# Substitutions in a nanobody against the ribonuclease P protein

The target is the protein component of ribonuclease P, the enzyme that trims transfer RNA precursors, from Alphaproteobacteria. The site combines a strand, neighbouring helical residues and several loops, including the C-terminal tail.

Target sequence: MPQRADFLRLQASGRKQVTPGFILQVAARPSDIPAGRQPRVGFTVTKKIGNAVIRNRVRRRLRSLAREILVPSARIDLDYVLIGRHDAVRRDYASMADDLRRALHRLKVQEPAGAT

Starting nanobody: QVQLQESGGGLVQPGGSLRLSCTASESIMLEYYIGWYRQISGKERELVARIRPDGGSTDYSDSVKGRFTITRDNTKNTVYLQMNSLKRGDTAVYYCNAIDDSPDGFILIWGQGTQVTVSS

Backbone model:
């Protein structure tokens, strides 16, 4: 579980993008965690989204999305959180993937393509 | 401290085979999804193969299905990627990756990478 201090730090950063299915928040990784190797990705789905079945479905969809889109490009100096919104229950997965790619690009928080 | 140690990369001709190894701690082997990503020069990293901590489920990218096999040996704390029928397009740096997948989020651990070059 992400620590409460992690949530507060991410909320305070001001680096966020809102999409129909989720909110992406990003913050610098605390200096006491090795910056080179372990980005963290968190998922938050509040009770206002729905009952436990709905929340678990949203979590599963956000996890799949993060594994496909975020993990390959995540910067090692950043922490990321996806905050679920109700549209994540049924929104087309390809559309959510495009939303996440655009959010990452707009915030400039993805690892650049490999150099030759 | 190195948390994931890759080995087995090298130069191979098209049609050849290589086996990559990724050695991790017992706790990583028991709790994390472990897999391989690759980064082709000038491109973003992409998933190659992934295996669950329980060993019951594997995922492969479409570009490697039928040619690559991921396996695990818990007694050696090692995950293997057997790469057969290699093509020039498989040339990349291959990274071992571990994901701690909990309900509230996950931690990503990356290895240092091992070069695979397919060239005649």
């Amino acid at each position: 579980m992400p620590q409460r201090a992690d949530f507060l730090r991410l909320q305070a950063s001001g680096r966020k993008q809102v999409t129909p299915g989720f909110i992406l928040q990003v913050a610098a990784r605390p200096s006491d965690i090795p910056a080179g190797r372990q980005p963290r990705v968190g998922f938050t789905v509040t009770k206002k989204i729905g009952n436990a079945v709905i929340r678990n479905r949203v979590r599963r969809r956000l996890r799949s999305l993060a594994r496909e889109i975020l993990v390959p490009s995540a910067r090692i100096d950043l922490d990321y959180v996806l905050i679920g919104r109700h549209d994540a229950v049924r929104r087309d997965y390809a559309s959510m993937a495009d939303d996440l790619r655009r959010a990452l690009h707009r915030l400039k928080v993805q690892e650049p393509a490999g150099a030759t | 401290q190195v948390q994931l140690q890759e080995s087995g990369g090298g130069l191979v001709q098209p049609g050849g085979s290589l086996r990559l190894s990724c050695t991790a701690s017992e706790s990583i082997m028991l709790e994390y999804y472990i897999g391989w990503y690759r980064q082709i020069s000038g491109k973003e990293r992409e998933l190659v193969a992934r295996i669950r901590p329980d060993g019951g489920s594997t995922d492969y990218s479409d570009s490697v299905k039928g040619r690559f096999t991921i396996t695990r040996d818990n007694t050696k704390n090692t995950v293997y990627l057997q790469m057969n029928s290699l093509k020039r397009g498989d040339t990349a740096v291959y990274y071992c990756n571990a994901i701690d997948d909990s309900p509230d989020g996950f931690i990503l651990i990356w290895g240092q990478g091992t070069q695979v070059t397919v060239s005649s």

Residues are numbered sequentially along each chain, not by an antibody scheme. All structures here are computer models, and the effects on binding are predicted from them rather than measured.

In the starting model, the nanobody's third complementarity-determining loop (CDR3) lies along the target's strand, R40 to F43, and reaches the target's helical residues R63, A66, R67 and V71. The nanobody's framework touches target V71, P72 and G114. Each trial changes the baseline, meaning the best design so far, and is compared with it.

Trial 1. F106D and I107L, both in CDR3, send predicted binding sharply downward. In the baseline, binder F106 forms a backbone hydrogen bond with target V41 and rests against target V41, F43, R63, A66 and V71, while binder I107 lies against target Q38 and R40. The variant cannot be placed reliably on the target. Putting a charge in a largely nonpolar patch is a plausible cause, but this trial cannot separate the two substitutions.

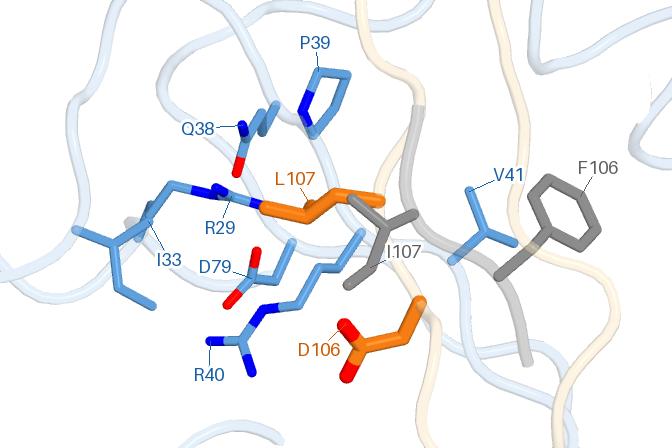
F106D and I107L overlaid on the baseline pose, with old side chains in gray, new ones in orange and target residues, including Q38, R40 and V41, in blue. Only one of the repeated predictions is pictured each time, with dashes for its possible hydrogen bonds; the discussion ignores those that don't recur across predictions.

Trial 2. When F106S and L108F are applied, binding should weaken greatly. Baseline L108, also in CDR3, pairs its backbone with target P39 and touches target P39 and V71. No dependable bound arrangement emerges for the variant. Serine removes a large nonpolar surface and phenylalanine adds bulk nearby, so either could spoil the fit.

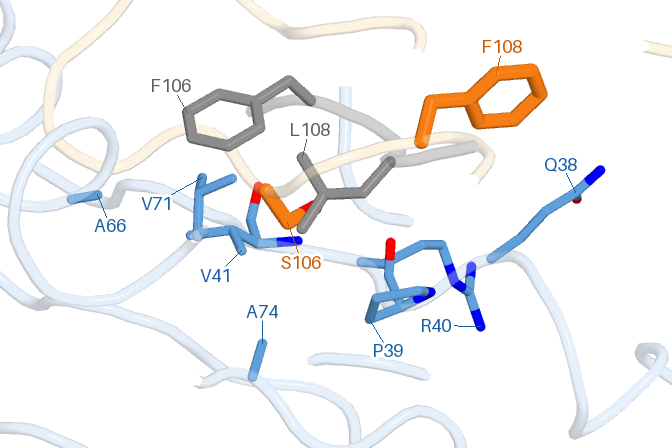
F106S and L108F overlaid on the baseline pose, near target P39, V41, A66 and V71.

Trial 3. Against the target, F106M makes for a worse predicted binder. Methionine is still hydrophobic, yet the model does not settle on a convincing complex. This suggests that the patch around target F43, A66 and V71 prefers a broad, rigid ring to a flexible chain.

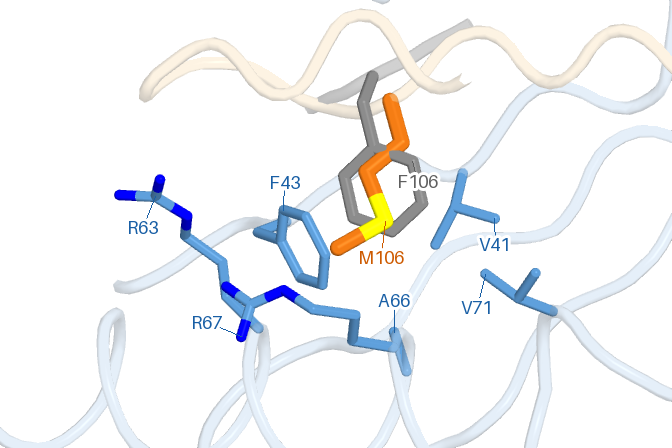
F106M among target V41, F43, R63, A66, R67 and V71.

Trial 4. In the variant with I99V and P103G, the modelled interaction is strengthened. In CDR3, the shorter V99 only grazes target V71, where isoleucine sat firmly, and G103 keeps proline's backbone hydrogen bond to target R63. Binder D101 and D104 gain backbone hydrogen bonds to that arginine, although D101 loses its salt bridge to it. Glycine may free the loop to turn its backbone toward R63, but neither substitution is tested alone. Both enter the baseline.

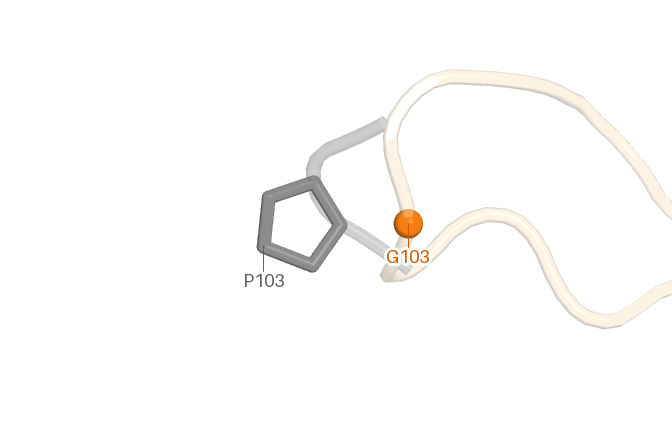
P103G, with the old binder overlaid on the new pose and no target residue near enough to draw.

Trial 5. The verdict on L108M is that it is expected to bind the target worse. In the new baseline, L108 rests only against target V71. Methionine keeps that contact and adds packing and a backbone hydrogen bond with target P39, so the contacts do not explain the loss. Holding a more flexible side chain still may carry a cost.

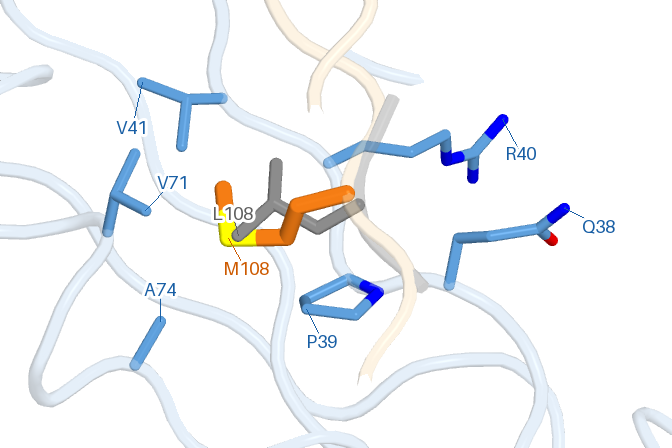
L108M beside target P39, V41, V71 and A74.

Trial 6. After D104E and L108P, the binder is predicted to hold the target far more loosely than the baseline does. Baseline D104 touches target M1 and bonds through its backbone to target R63, while L108 meets target V71. The variant has no trustworthy placement. Proline removes a backbone NH and restricts the chain's shape, which could disturb CDR3, though the longer acid at 104 may also contribute.

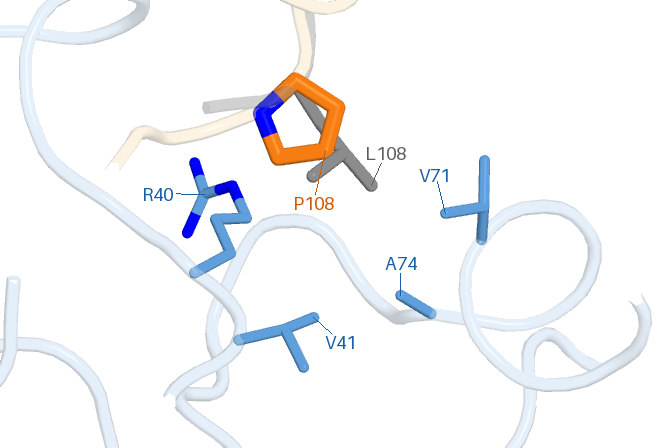
L108P overlaid on the baseline pose, near target R40, V41, V71 and A74.

Trial 7. D101E moves predicted binding upward. Like aspartate, binder E101 makes a backbone hydrogen bond to target R63 and a salt bridge with target R67, but it also lies against R67. The extra methylene probably lets the acid meet this arginine more comfortably. Binder R50, in CDR2, now contacts R67 too, despite their like charges. D101E is carried forward.

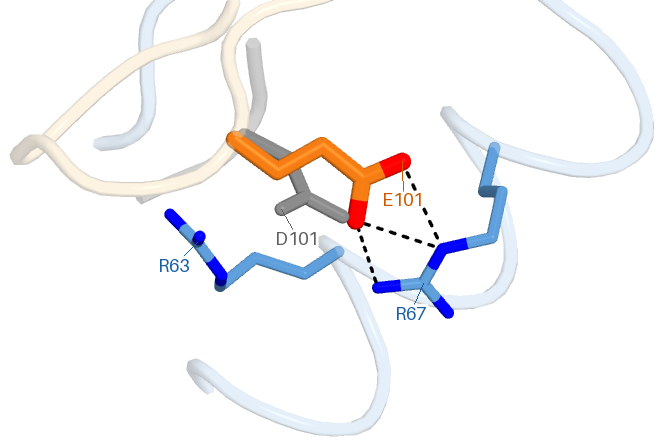
D101E with target R63 and R67.

Trial 8. With G105T and F106D applied, the interaction should become much weaker. Baseline G105 skims the target strand at V41, G42 and F43, and the contacts of binder F106 now include target R67. The variant yields no reliable complex. Threonine may crowd the strand, and aspartate gives up the ring's packing, but their shares of the loss are unknown.

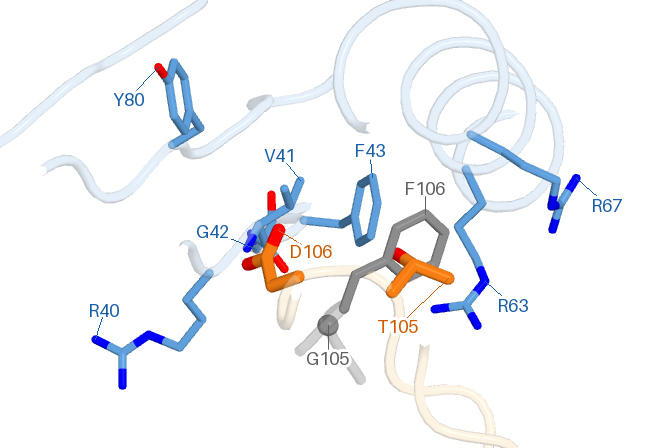
G105T and F106D overlaid on the baseline pose, near target V41, G42, F43 and R63.

Trial 9. G103E with I107V makes for an essentially unchanged binder in the prediction. Binder E103 trades glycine's backbone bond to target R63 for a salt bridge with target R59, while V107 only brushes target Q38, which isoleucine pressed against. Binder E101 gains a salt bridge with target R63 but loses its backbone bond there and its packing on target R67. Gains and losses appear to cancel, and neither substitution is kept.

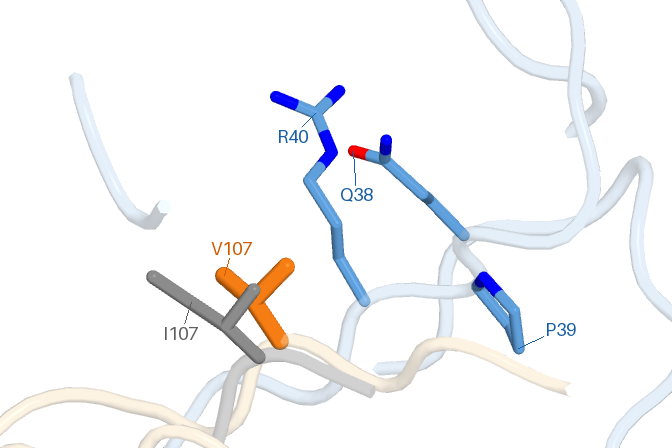
I107V beside target Q38, P39 and R40.

Trial 10. In the G105V variant, the computed interaction is greatly weakened. Binder G105 makes only glancing contact with the target's strand, R59 and R63, yet valine leaves the binder without a credible placement. The position probably lacks room for a side chain, or needs a backbone shape that glycine adopts easily.

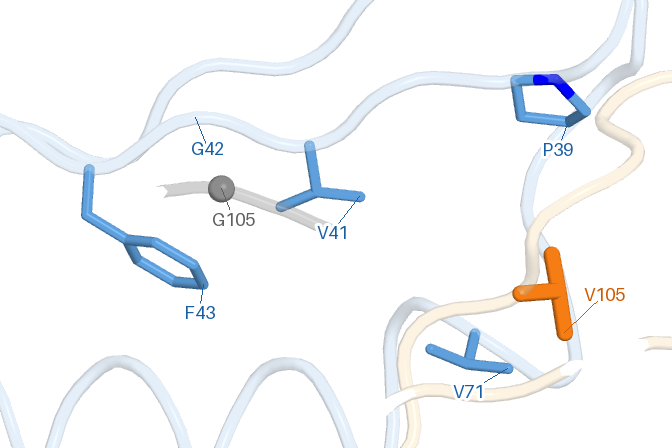
G105V overlaid on the baseline pose, near target V41, G42 and F43.

Trial 11. As for L108T, it is predicted to bind the target less well. Threonine loses leucine's contact with target V71 and scarcely reaches target R40. Binder E101 also stops packing against target R67, and binder D104 loses its backbone bond to target R63. A small, polar side chain seems unable to cover this nonpolar spot.

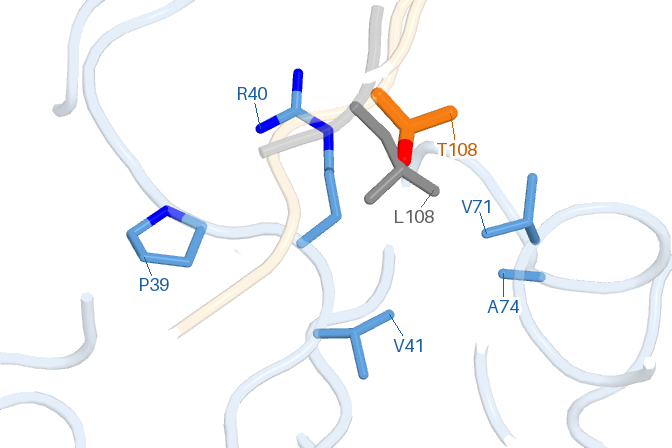
L108T beside target P39, R40, V41 and V71.

Trial 12. After L30R and F106E, the binder's modelled grip is far looser than the baseline's. Binder L30, in CDR1, has no consistent contact with the target, whereas F106 sits between the target's strand and helix. The variant's bound position is uncertain. That makes F106E the likelier cause, although an indirect effect of L30R cannot be excluded.

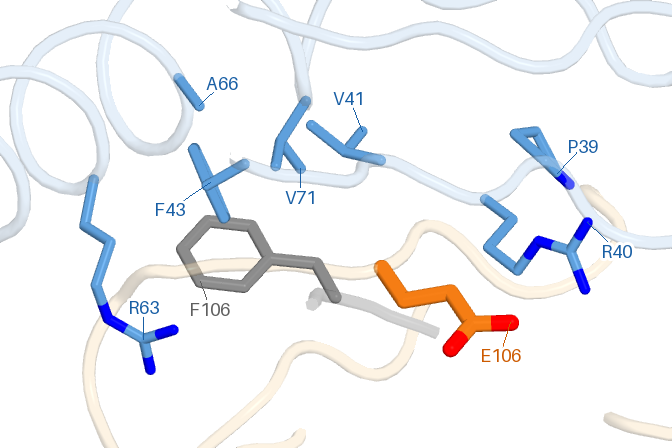
F106E overlaid on the baseline pose, near target V41, F43, A66 and V71.

Trial 13. For V99F, the direction of predicted binding is steeply downward. Binder V99 lightly touches target V71, and with phenylalanine no well-defined complex forms in the model. Both isoleucine and valine allowed a defined complex, so the ring is probably too bulky. A light contact need not mean there is space to fill.

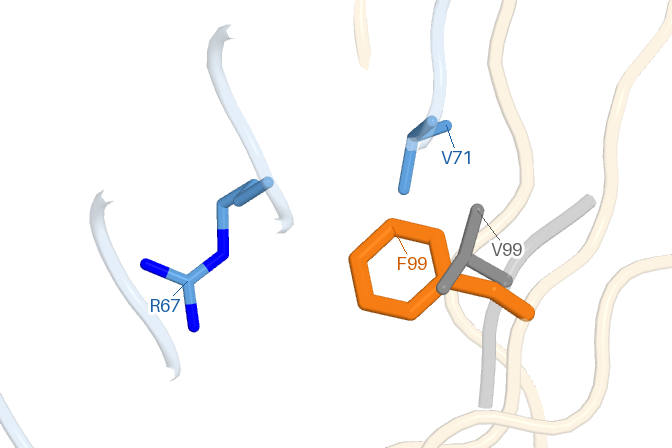
V99F with target R67 and V71.

Trial 14. When N97S is applied, binding should fall a long way. Binder N97, at the base of CDR3, hardly meets target V71, and the serine variant cannot be positioned with confidence. So faint a contact does not explain the result. Asparagine may instead support the loop's shape.

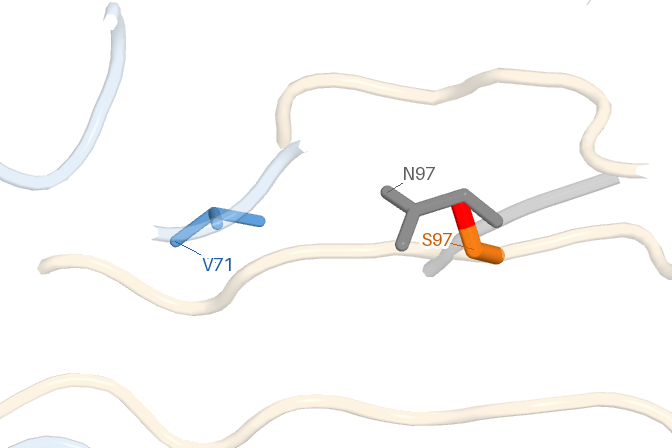
N97S with target V71.

Trial 15. Against the target, F106E alone makes for a much worse predicted binder. The ring that lay against target V41, F43, R63, A66, R67 and V71 is gone, and no reliable arrangement replaces the old one. This substitution therefore does severe harm without L30R. Even with arginines nearby, a negative charge apparently cannot stand in for aromatic packing.

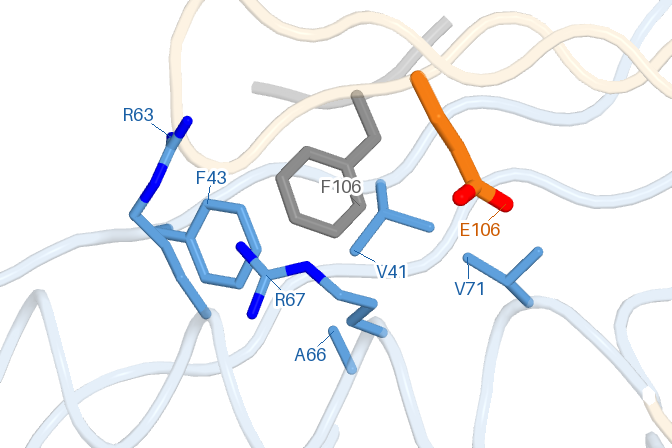
F106E overlaid on the baseline pose, near target F43, R63, R67 and V71.

Trial 16. In the L108I variant, the predicted interaction is strengthened. Isoleucine keeps the contact with target V71 and adds packing and a backbone hydrogen bond with target P39. Binder Y37 gains contact with V71, while binder D104 loses its bonds to target R59. Methionine made the same contacts at 108 and fared worse, so the advantage may lie in isoleucine's stiffer, strand-favoring hydrophobic side chain. L108I joins the baseline.

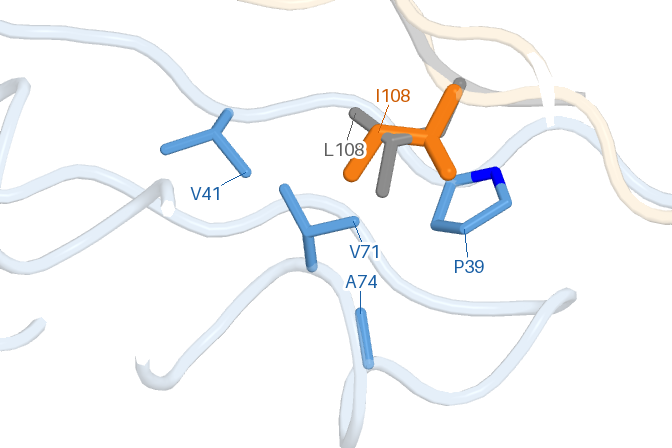
L108I beside target P39, V41, V71 and A74.

Trial 17. After E101L, the binder is expected to hold on much more loosely than the baseline does. Binder E101 has a backbone bond to target R63 and a salt bridge with target R67, whereas the variant finds no convincing position. Leucine cannot form that salt bridge, and it may leave the repulsion between binder R50 and target R67 uncompensated.

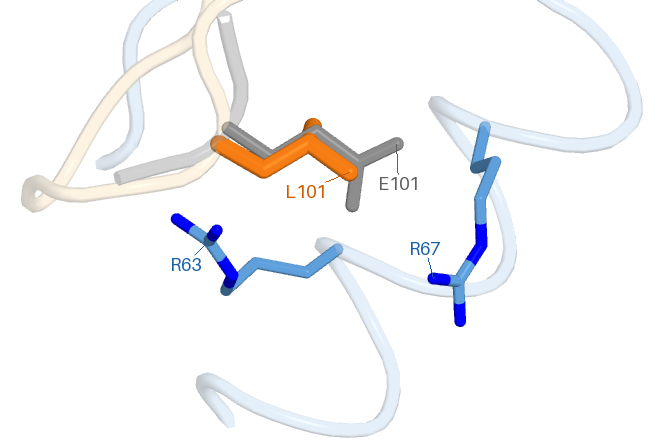
E101L with target R63 and R67.

The best design overall carries I99V, D101E, P103G and L108I, all in CDR3. It is predicted to bind far better than the starting nanobody, although confidence in its modelled interface is only moderate.

Final nanobody: QVQLQESGGGLVQPGGSLRLSCTASESIMLEYYIGWYRQISGKERELVARIRPDGGSTDYSDSVKGRFTITRDNTKNTVYLQMNSLKRGDTAVYYCNAVDESGDGFIIIWGQGTQVTVSS

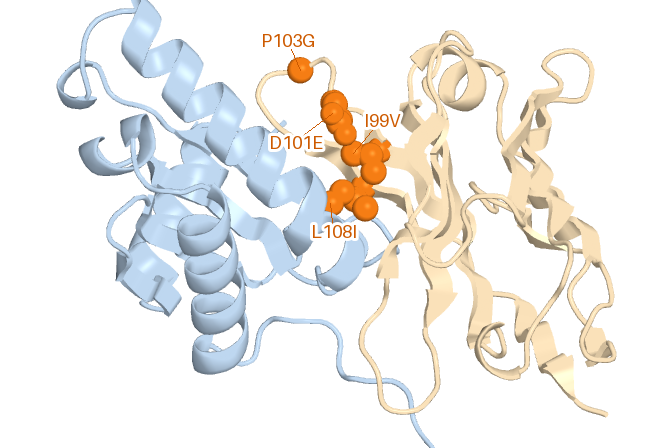
The whole final complex, with the target in pale blue, the binder in pale orange and the side chains that differ from the start as orange spheres.

The predictions favor a binder whose CDR3 pairs its backbone with target P39 and V41 and covers the nonpolar surface around target V71. That calls for phenylalanine at binder position 106 and a branched hydrophobic residue at 108, where isoleucine does best. Binder position 101 favors an acid, preferably glutamate, facing target R67. Valine at 99 and glycine at 103 are favored as a pair, with the loop's backbone bonding to target R63. In the framework, binder Y37, R45 and W110 gather around target P72, and binder residues Q39 and S41 to K43 meet the target's tail, though no trial tests these contacts.

The predictions also favor keeping binder G105 and N97, however slight their contacts look. They argue against a charge or a flexible chain at 106, added bulk at 99 or 105, methionine or threonine at 108, and a hydrophobic replacement for the acid at 101.